# Shaping a nanobody against an acyl carrier protein

The target, an acyl carrier protein from Acidobacteriota: METIQQLETIQQHCIKLIATAKKVPPETLSPASTFDEVGLDSLDKVTLAFDVEEAYDIAIPESALATIDNIGAMAAAIQQAVAAKPVTPDSQTSTA

The starting binder, a 112-residue nanobody (VHH): EVQLVESGGGLVQAGGSLRLSCVASGITIGDNIWAWYRQPPGNERDWVATIKRDRARRADSVKGRFTVSRDNAKNTLYLQMNSLEPEDTATYYCWDHDNKIWGQGTLVTVSS

The two are predicted to dock like this:
């Protein structure tokens, strides 16, 4: 349940970023929307990747990014990357 | 006035290297998204590489051969081009994505 709501939140965040970048209403986009359908060029995709990597403090591997062709796939990759992160160093890691 | 000035282009043999510079004036590099584009003779402008702070990505066609970097102290962006091929012949432009500003361009000619 919590994981499903997290994914939906990430999906809406990606939709907002793309809608702002392409100057379209967010209502015209859905997780099924492909990047080709919305007209994202190479710079747009890279810009989106920078934005989400910064926002979630993650890294999306180039091989994974190459396979992501729609909003839902991007959101799933973000969720997976967030779940794989180590615990925040300042709060969990002691000096070894 | 904000200006972007590219330099470092020229004639180079295939397999050679060049380093392009883009000096920004009137603004600092900051957190802006910066890109390099190239326009081959008779073709449209193509994306080459993008950098934001310390994160960079490159087009597949130049991956492993080109490196983009920045020097905040000199307010300068760089494109290191290695293993150059004749297909890399183009006018290279830097682009400030946030302010929507193009540089004037610098010509790179790669001879076989």
């Amino acid at each position: 349940m919590e994981t499903i709501q997290q994914l939906e939140t990430i999906q809406q965040h990606c939709i907002k970023l793309i809608a702002t970048a392409k100057k379209v209403p967010p209502e015209t986009l859905s997780p099924a929307s492909t990047f080709d359908e919305v007209g994202l060029d190479s710079l747009d995709k890279v810009t989106l990747a920078f934005d989400v990597e910064e926002a979630y403090d993650i890294a999306i591997p180039e091989s994974a990014l190459a396979t992501i062709d729609n909003i839902g796939a991007m959101a799933a990759a973000i969720q997976q990357a967030v779940a794989a992160k180590p615990v925040t160093p300042d709060s969990q890691t002691s000096t070894a | 006035e904000v200006q972007l000035v590219e330099s470092g282009g020229g004639l180079v043999q295939a397999g050679g290297s060049l380093r392009l510079s883009c000096v920004a004036s009137g603004i600092t590099i900051g957190d802006n998204i910066w890109a390099w584009y190239r326009q081959p003779p008779g073709n449209e402008r193509d994306w080459v590489a993008t950098i934001k702070r310390d994160r960079a990505r490159r087009a597949d066609s130049v991956k492993g051969r080109f490196t983009v970097s920045r020097d905040n102290a000199k307010n300068t962006l760089y494109l290191q081009m290695n293993s150059l091929e004749p297909e890399d012949t183009a006018t290279y432009y830097c682009w400030d994505h946030d302010n929507k500003i193009w540089g004037q361009g610098t010509l790179v000619t790669v001879s076989s």

The site was a mostly helical stretch of the target, where hydrophobic L43, V46, F50 and L65 lay alongside acidic E53, E54 and E62. The nanobody's framework residues Y37 and W47, with H97 from CDR3, gathered around the target's L43. CDR2 covered the target's F50 and met the glutamates with four basic residues: K52, R53, R55 and R57.

Residues are numbered sequentially along each chain, without an antibody numbering scheme. All structures and binding outcomes described here came from computation, and none was measured. Each mutant was built on the best design so far, called the template, and compared with it.

## The edge of CDR1

The first mutant, N32D, was predicted to leave the stability of the complex about the same. Neither the asparagine nor the aspartate made steady contact with the target, so the added negative charge probably had little to act on. The starting design remained the template.

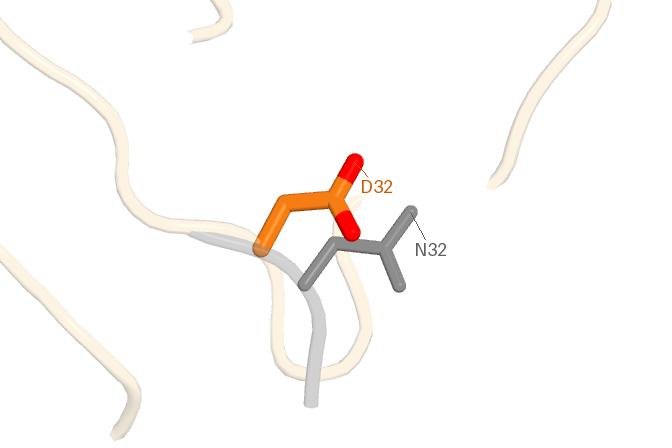
N32D, with no target residue near enough to draw; close-ups show the old side chain in gray, the new one in orange and target residues in blue. Each close-up shows one of several predicted models, with close polar atoms joined by dashes; the discussion ignores those that don't recur across predictions.

## CDR2 around the target's F50

T50A, in CDR2, was predicted to stabilize the complex. The threonine had touched the target's L43, V46 and F50, whereas alanine touched only F50, and framework K63 gained a contact with the target's E62. One plausible reading is that a branched side chain with a hydroxyl group fitted this hydrophobic patch poorly, and a methyl let the surfaces settle together. This mutant became the template.

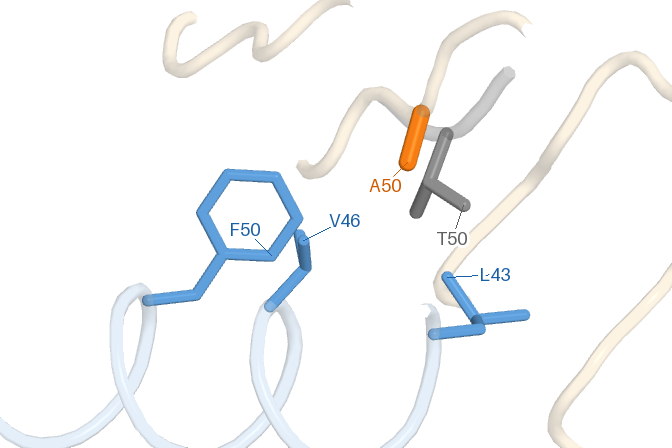
T50A beside the target's L43, V46 and F50.

The change R55V destabilized the complex in the prediction. Arginine had rested against the target's F50 and E53, forming both a salt bridge with E53 and a hydrogen bond to its backbone. Valine kept only the F50 contact. Elsewhere, binder H97 reached the target's T47, while binder K63 left the target's E62. Losing the polar links to E53 was the likely cost, and R55 stayed.

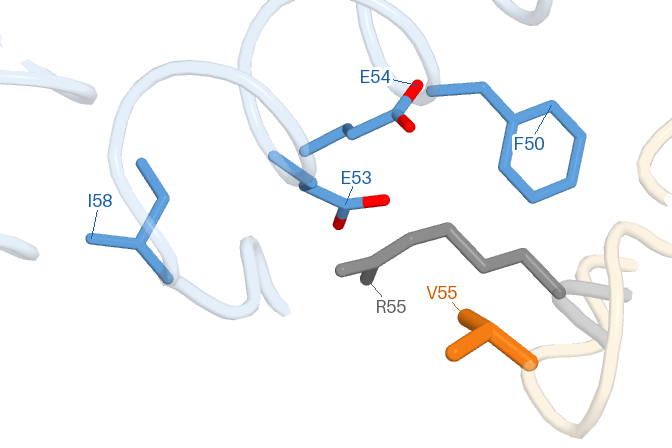
R55V with the target's F50, E53, E54 and I58.

The next mutant combined I51Y and R57Q, with no appreciable effect on predicted stability. Binder position 51 only grazed the target's F50 with either side chain. Glutamine at 57 kept the arginine's contacts with the target's V46, F50 and L65, and its hydrogen bond to the I60 backbone. It gave up the salt bridge to E53 but touched E62, which also gained a backbone hydrogen bond with binder R58. Gains and losses may have cancelled, though the two changes could not be judged separately. Neither was kept.

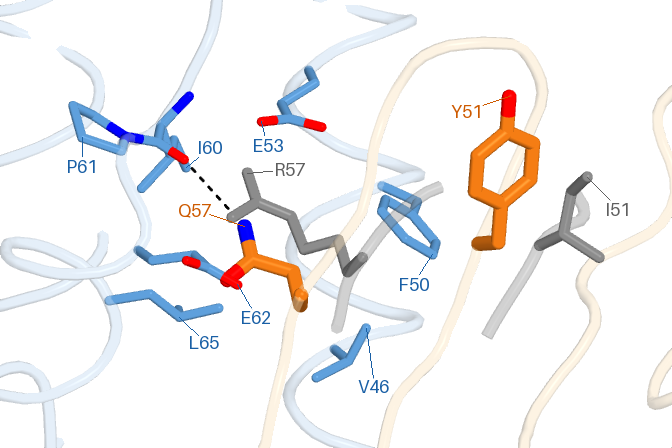
I51Y and R57Q, with target residues including V46, F50, E53, I60, E62 and L65.

## CDR2 and CDR3 along the target helix

Together, R53K in CDR2 and H97P in CDR3 were predicted to stabilize the complex. Lysine preserved the salt bridge to the target's E54, and proline sat against the target's L43 as histidine had. Binder I33 also came into contact with L43. A compact, nonpolar proline may have suited that leucine, but neither change was tried alone, so the credit belongs to the pair. Both entered the template.

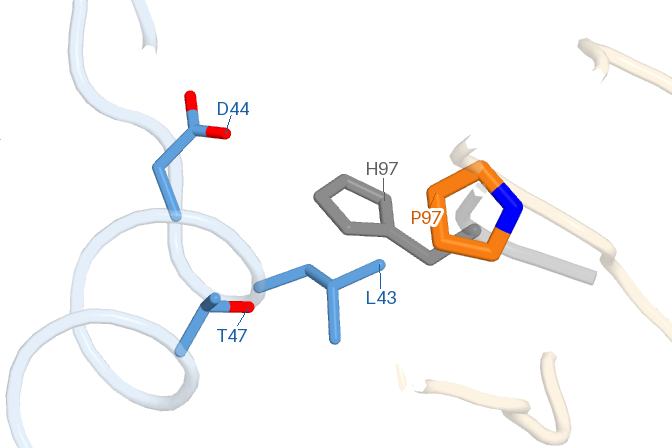
H97P near the target's L43, D44 and T47.

R57P was predicted to destabilize the complex severely. The arginine had spanned the target's V46, F50 and L65 while bonding to E53 and the I60 backbone. With proline, the nanobody could not be placed reliably on the target, leaving no new contacts to compare. Proline lacks arginine's reach and hydrogen bond donors, and it constrains the backbone, any of which could have mattered. The change was dropped.

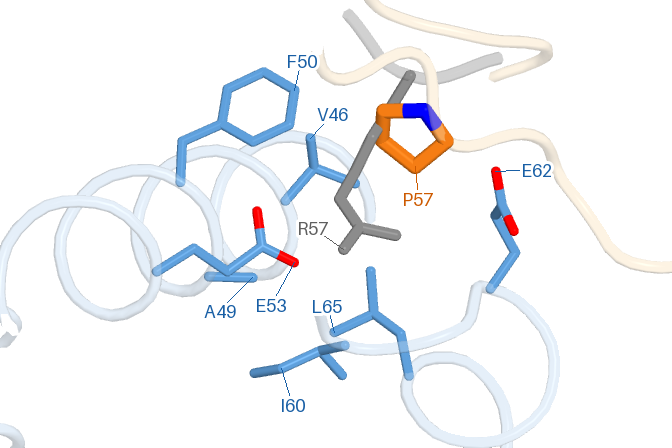
R57P with the target's V46, A49, F50, E53, I60, E62 and L65.

One position earlier, A56T made little difference to the modelled stability. Alanine and threonine both merely brushed the target's F50, suggesting that this side chain contributed little to the interface. The template kept alanine.

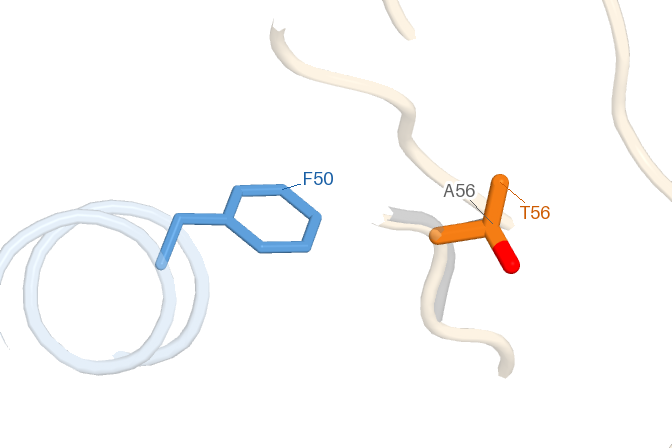
A56T and the target's F50.

## CDR1 and CDR3 around the target's L43

In CDR3, P97E was predicted to destabilize the complex. Glutamate still touched the target's L43, but binder I33 lost its contact with that leucine. Binder R55 also lost its salt bridge to the target's E53, although binder K52 gained one to E54. A longer, charged side chain was probably a poor neighbor for the leucine, and proline stayed.

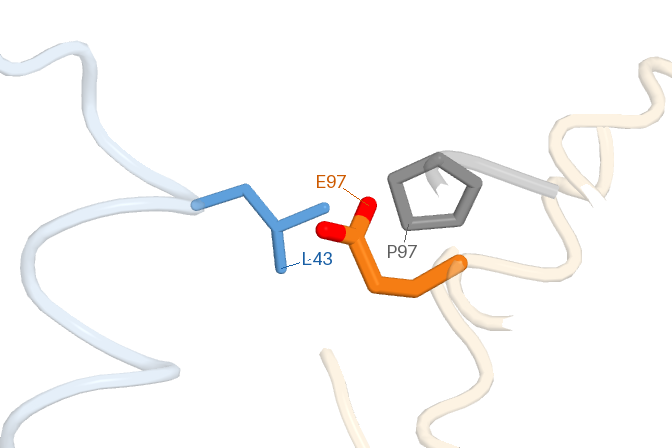
P97E next to the target's L43.

Predicted stability held roughly steady with I33V in CDR1. Isoleucine had lain against the target's L43, T47 and F50, and valine, one carbon smaller, scarcely reached them. Those contacts apparently counted for little on their own. The template retained I33.

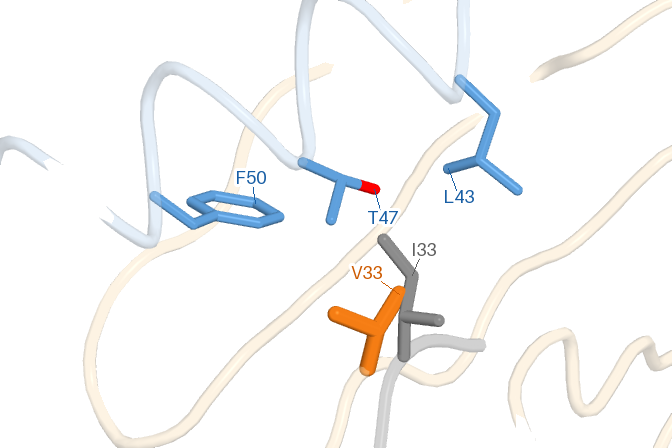
I33V facing the target's L43, T47 and F50.

For P97F, the prediction was a destabilized complex. Phenylalanine touched the target's T47 as well as L43, yet binder I33 lost its L43 contact and binder R55 lost its hydrogen bond to the backbone of the target's E53. Since both glutamate and phenylalanine fared worse than proline, bulk here may have nudged the rest of the interface out of place. The change was not kept.

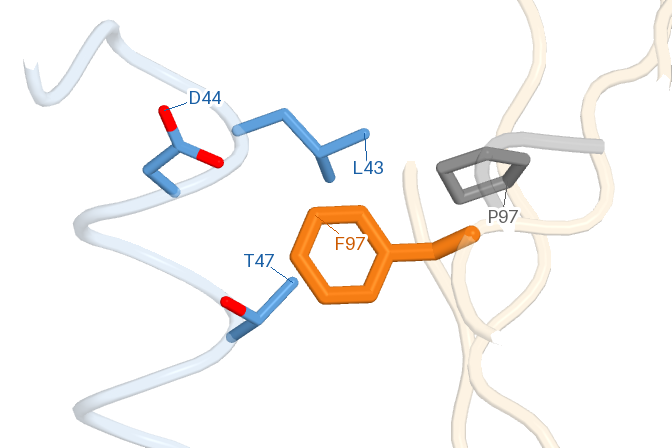
P97F alongside the target's L43, D44 and T47.

## The surface between the target's F50 and L65

R57Y was predicted to stabilize the complex greatly. Tyrosine kept the contacts with the target's V46, F50 and L65 and the hydrogen bond to the I60 backbone. It also packed against the target's A49, E53 and E62, and replaced the E53 salt bridge with a hydrogen bond.

Its neighbors adjusted too. Binder K52 gained packing and a salt bridge with the target's E54, while binder K53 lost its bridge to that residue. Binder R55 reached the target's A59 but lost its bond to the E53 backbone, and binder I33 slipped off the target's L43. Tyrosine probably suited this mixed surface because its ring could cover nonpolar side chains while its hydroxyl served the polar partners. This mutant became the template.

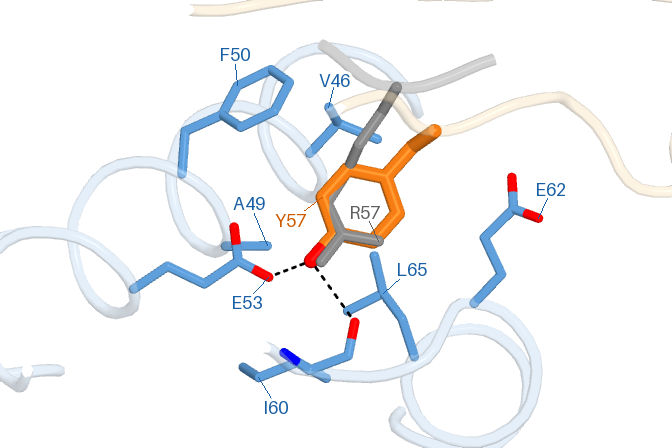
R57Y among the target's V46, A49, F50, E53, I60, E62 and L65.

## The loops facing the target's L43 and F50

On this template, P97N was predicted to be about neutral for the complex. Asparagine touched the target's L43 just as proline did. The position therefore seemed to need neither a ring nor a nonpolar side chain, and modest size may have mattered more. Proline was retained.

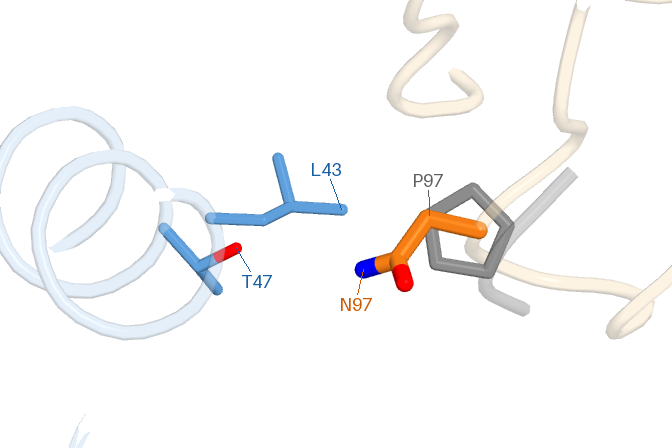
P97N with the target's L43 and T47.

A56T, now tried beside Y57, again left the computed stability essentially unchanged. Either side chain made only glancing contact with the target's F50 and E62, so threonine's hydroxyl apparently found nothing useful to do. The template stayed as it was.

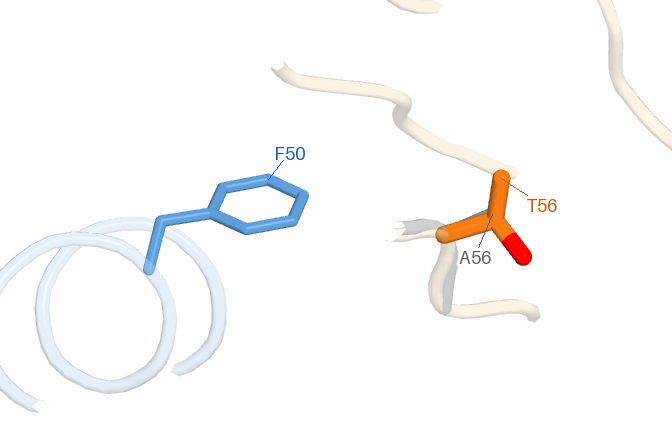
A56T near the target's F50.

With A35G in CDR1, the complex was predicted to be strongly destabilized. The alanine methyl had pressed against the target's L43, and glycine made no lasting target contact. Binder W95 picked up a contact with L43, which evidently did not compensate. Removing the methyl may have left a gap or loosened the nanobody's backbone, since one lost contact hardly explains so large an effect. A35 stayed.

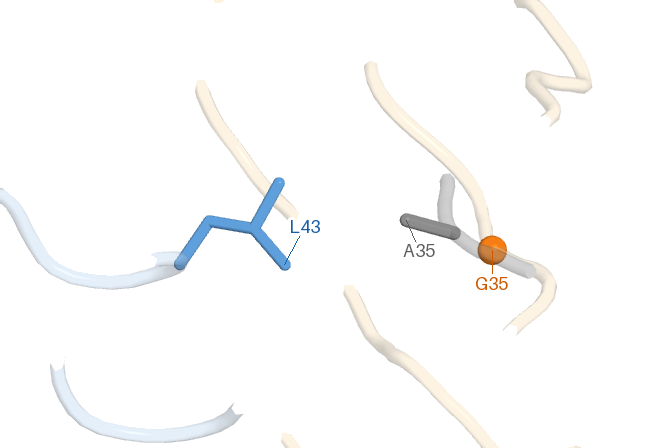
A35G beside the target's L43.

Back in CDR2, R55W was predicted to destabilize the complex. Tryptophan still lay against the target's F50 and E53, but it lost the A59 contact, the E53 salt bridge and the hydrogen bond to the I60 backbone. Binder K52 also stopped packing against the target's E54. As with valine, hydrophobic contact seemed unable to replace arginine's charge and hydrogen bonding, and R55 was kept.

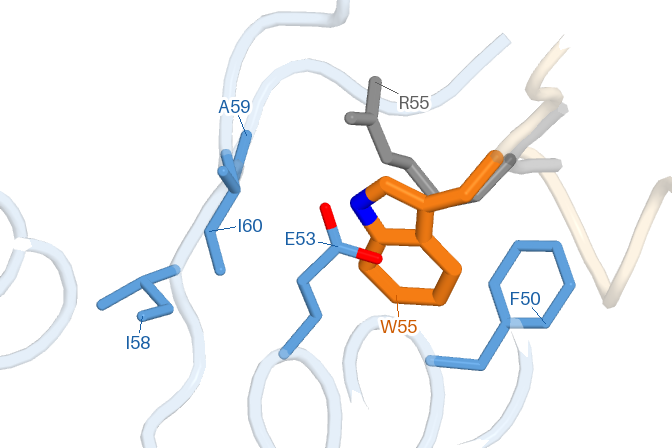
R55W with the target's F50, E53, I58, A59 and I60.

The A56S mutant was predicted to form a complex about as stable as the template's. Serine, like alanine, only skimmed the target's F50 and E62, consistent with a position that tolerated small side chains. It was not carried forward.

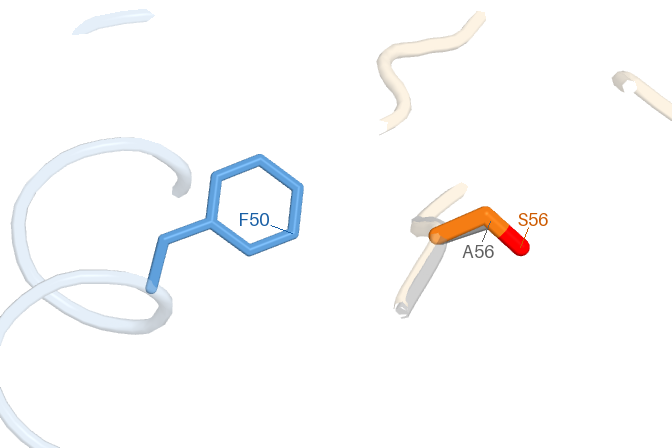
A56S and the target's F50.

## The whole interface

The best design overall carried T50A, R53K, R57Y and H97P. It was predicted to form a far more stable complex than the starting nanobody, and its interface was modelled with confidence.

Its sequence: EVQLVESGGGLVQAGGSLRLSCVASGITIGDNIWAWYRQPPGNERDWVAAIKKDRAYRADSVKGRFTVSRDNAKNTLYLQMNSLEPEDTATYYCWDPDNKIWGQGTLVTVSS

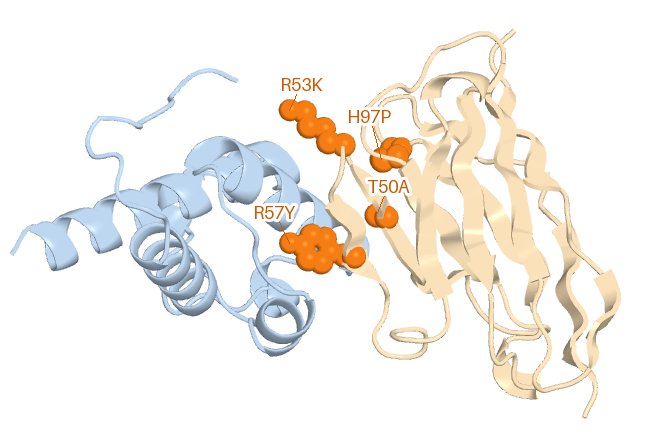
The final complex, with the target in pale blue, the binder in pale orange and the side chains that differ from the start as orange spheres.

Against this target, the predictions favor a binder that covers the hydrophobic run of L43, V46 and F50 and bonds to the acidic residues beside it. At binder position 57 they favor tyrosine, which combined broad packing with hydrogen bonds to the target's E53 and I60 backbone. At 55 they favor arginine, paired with the target's E53. In the final model, binder K52 added salt bridges to the target's D51 and E54, binder R58 bridged to E62, and framework Y37 and W47 lay against L43, although none of those four binder positions was varied.

Close to the target's hydrophobic face, the predictions favor compact binder side chains: alanine at 35 and 50, and proline or asparagine at 97. The conservative changes tried at 32, 33 and 56 made little difference. They disfavor glutamate or phenylalanine at 97, hydrophobic replacements for R55 and, most strongly, proline at 57 or glycine at 35.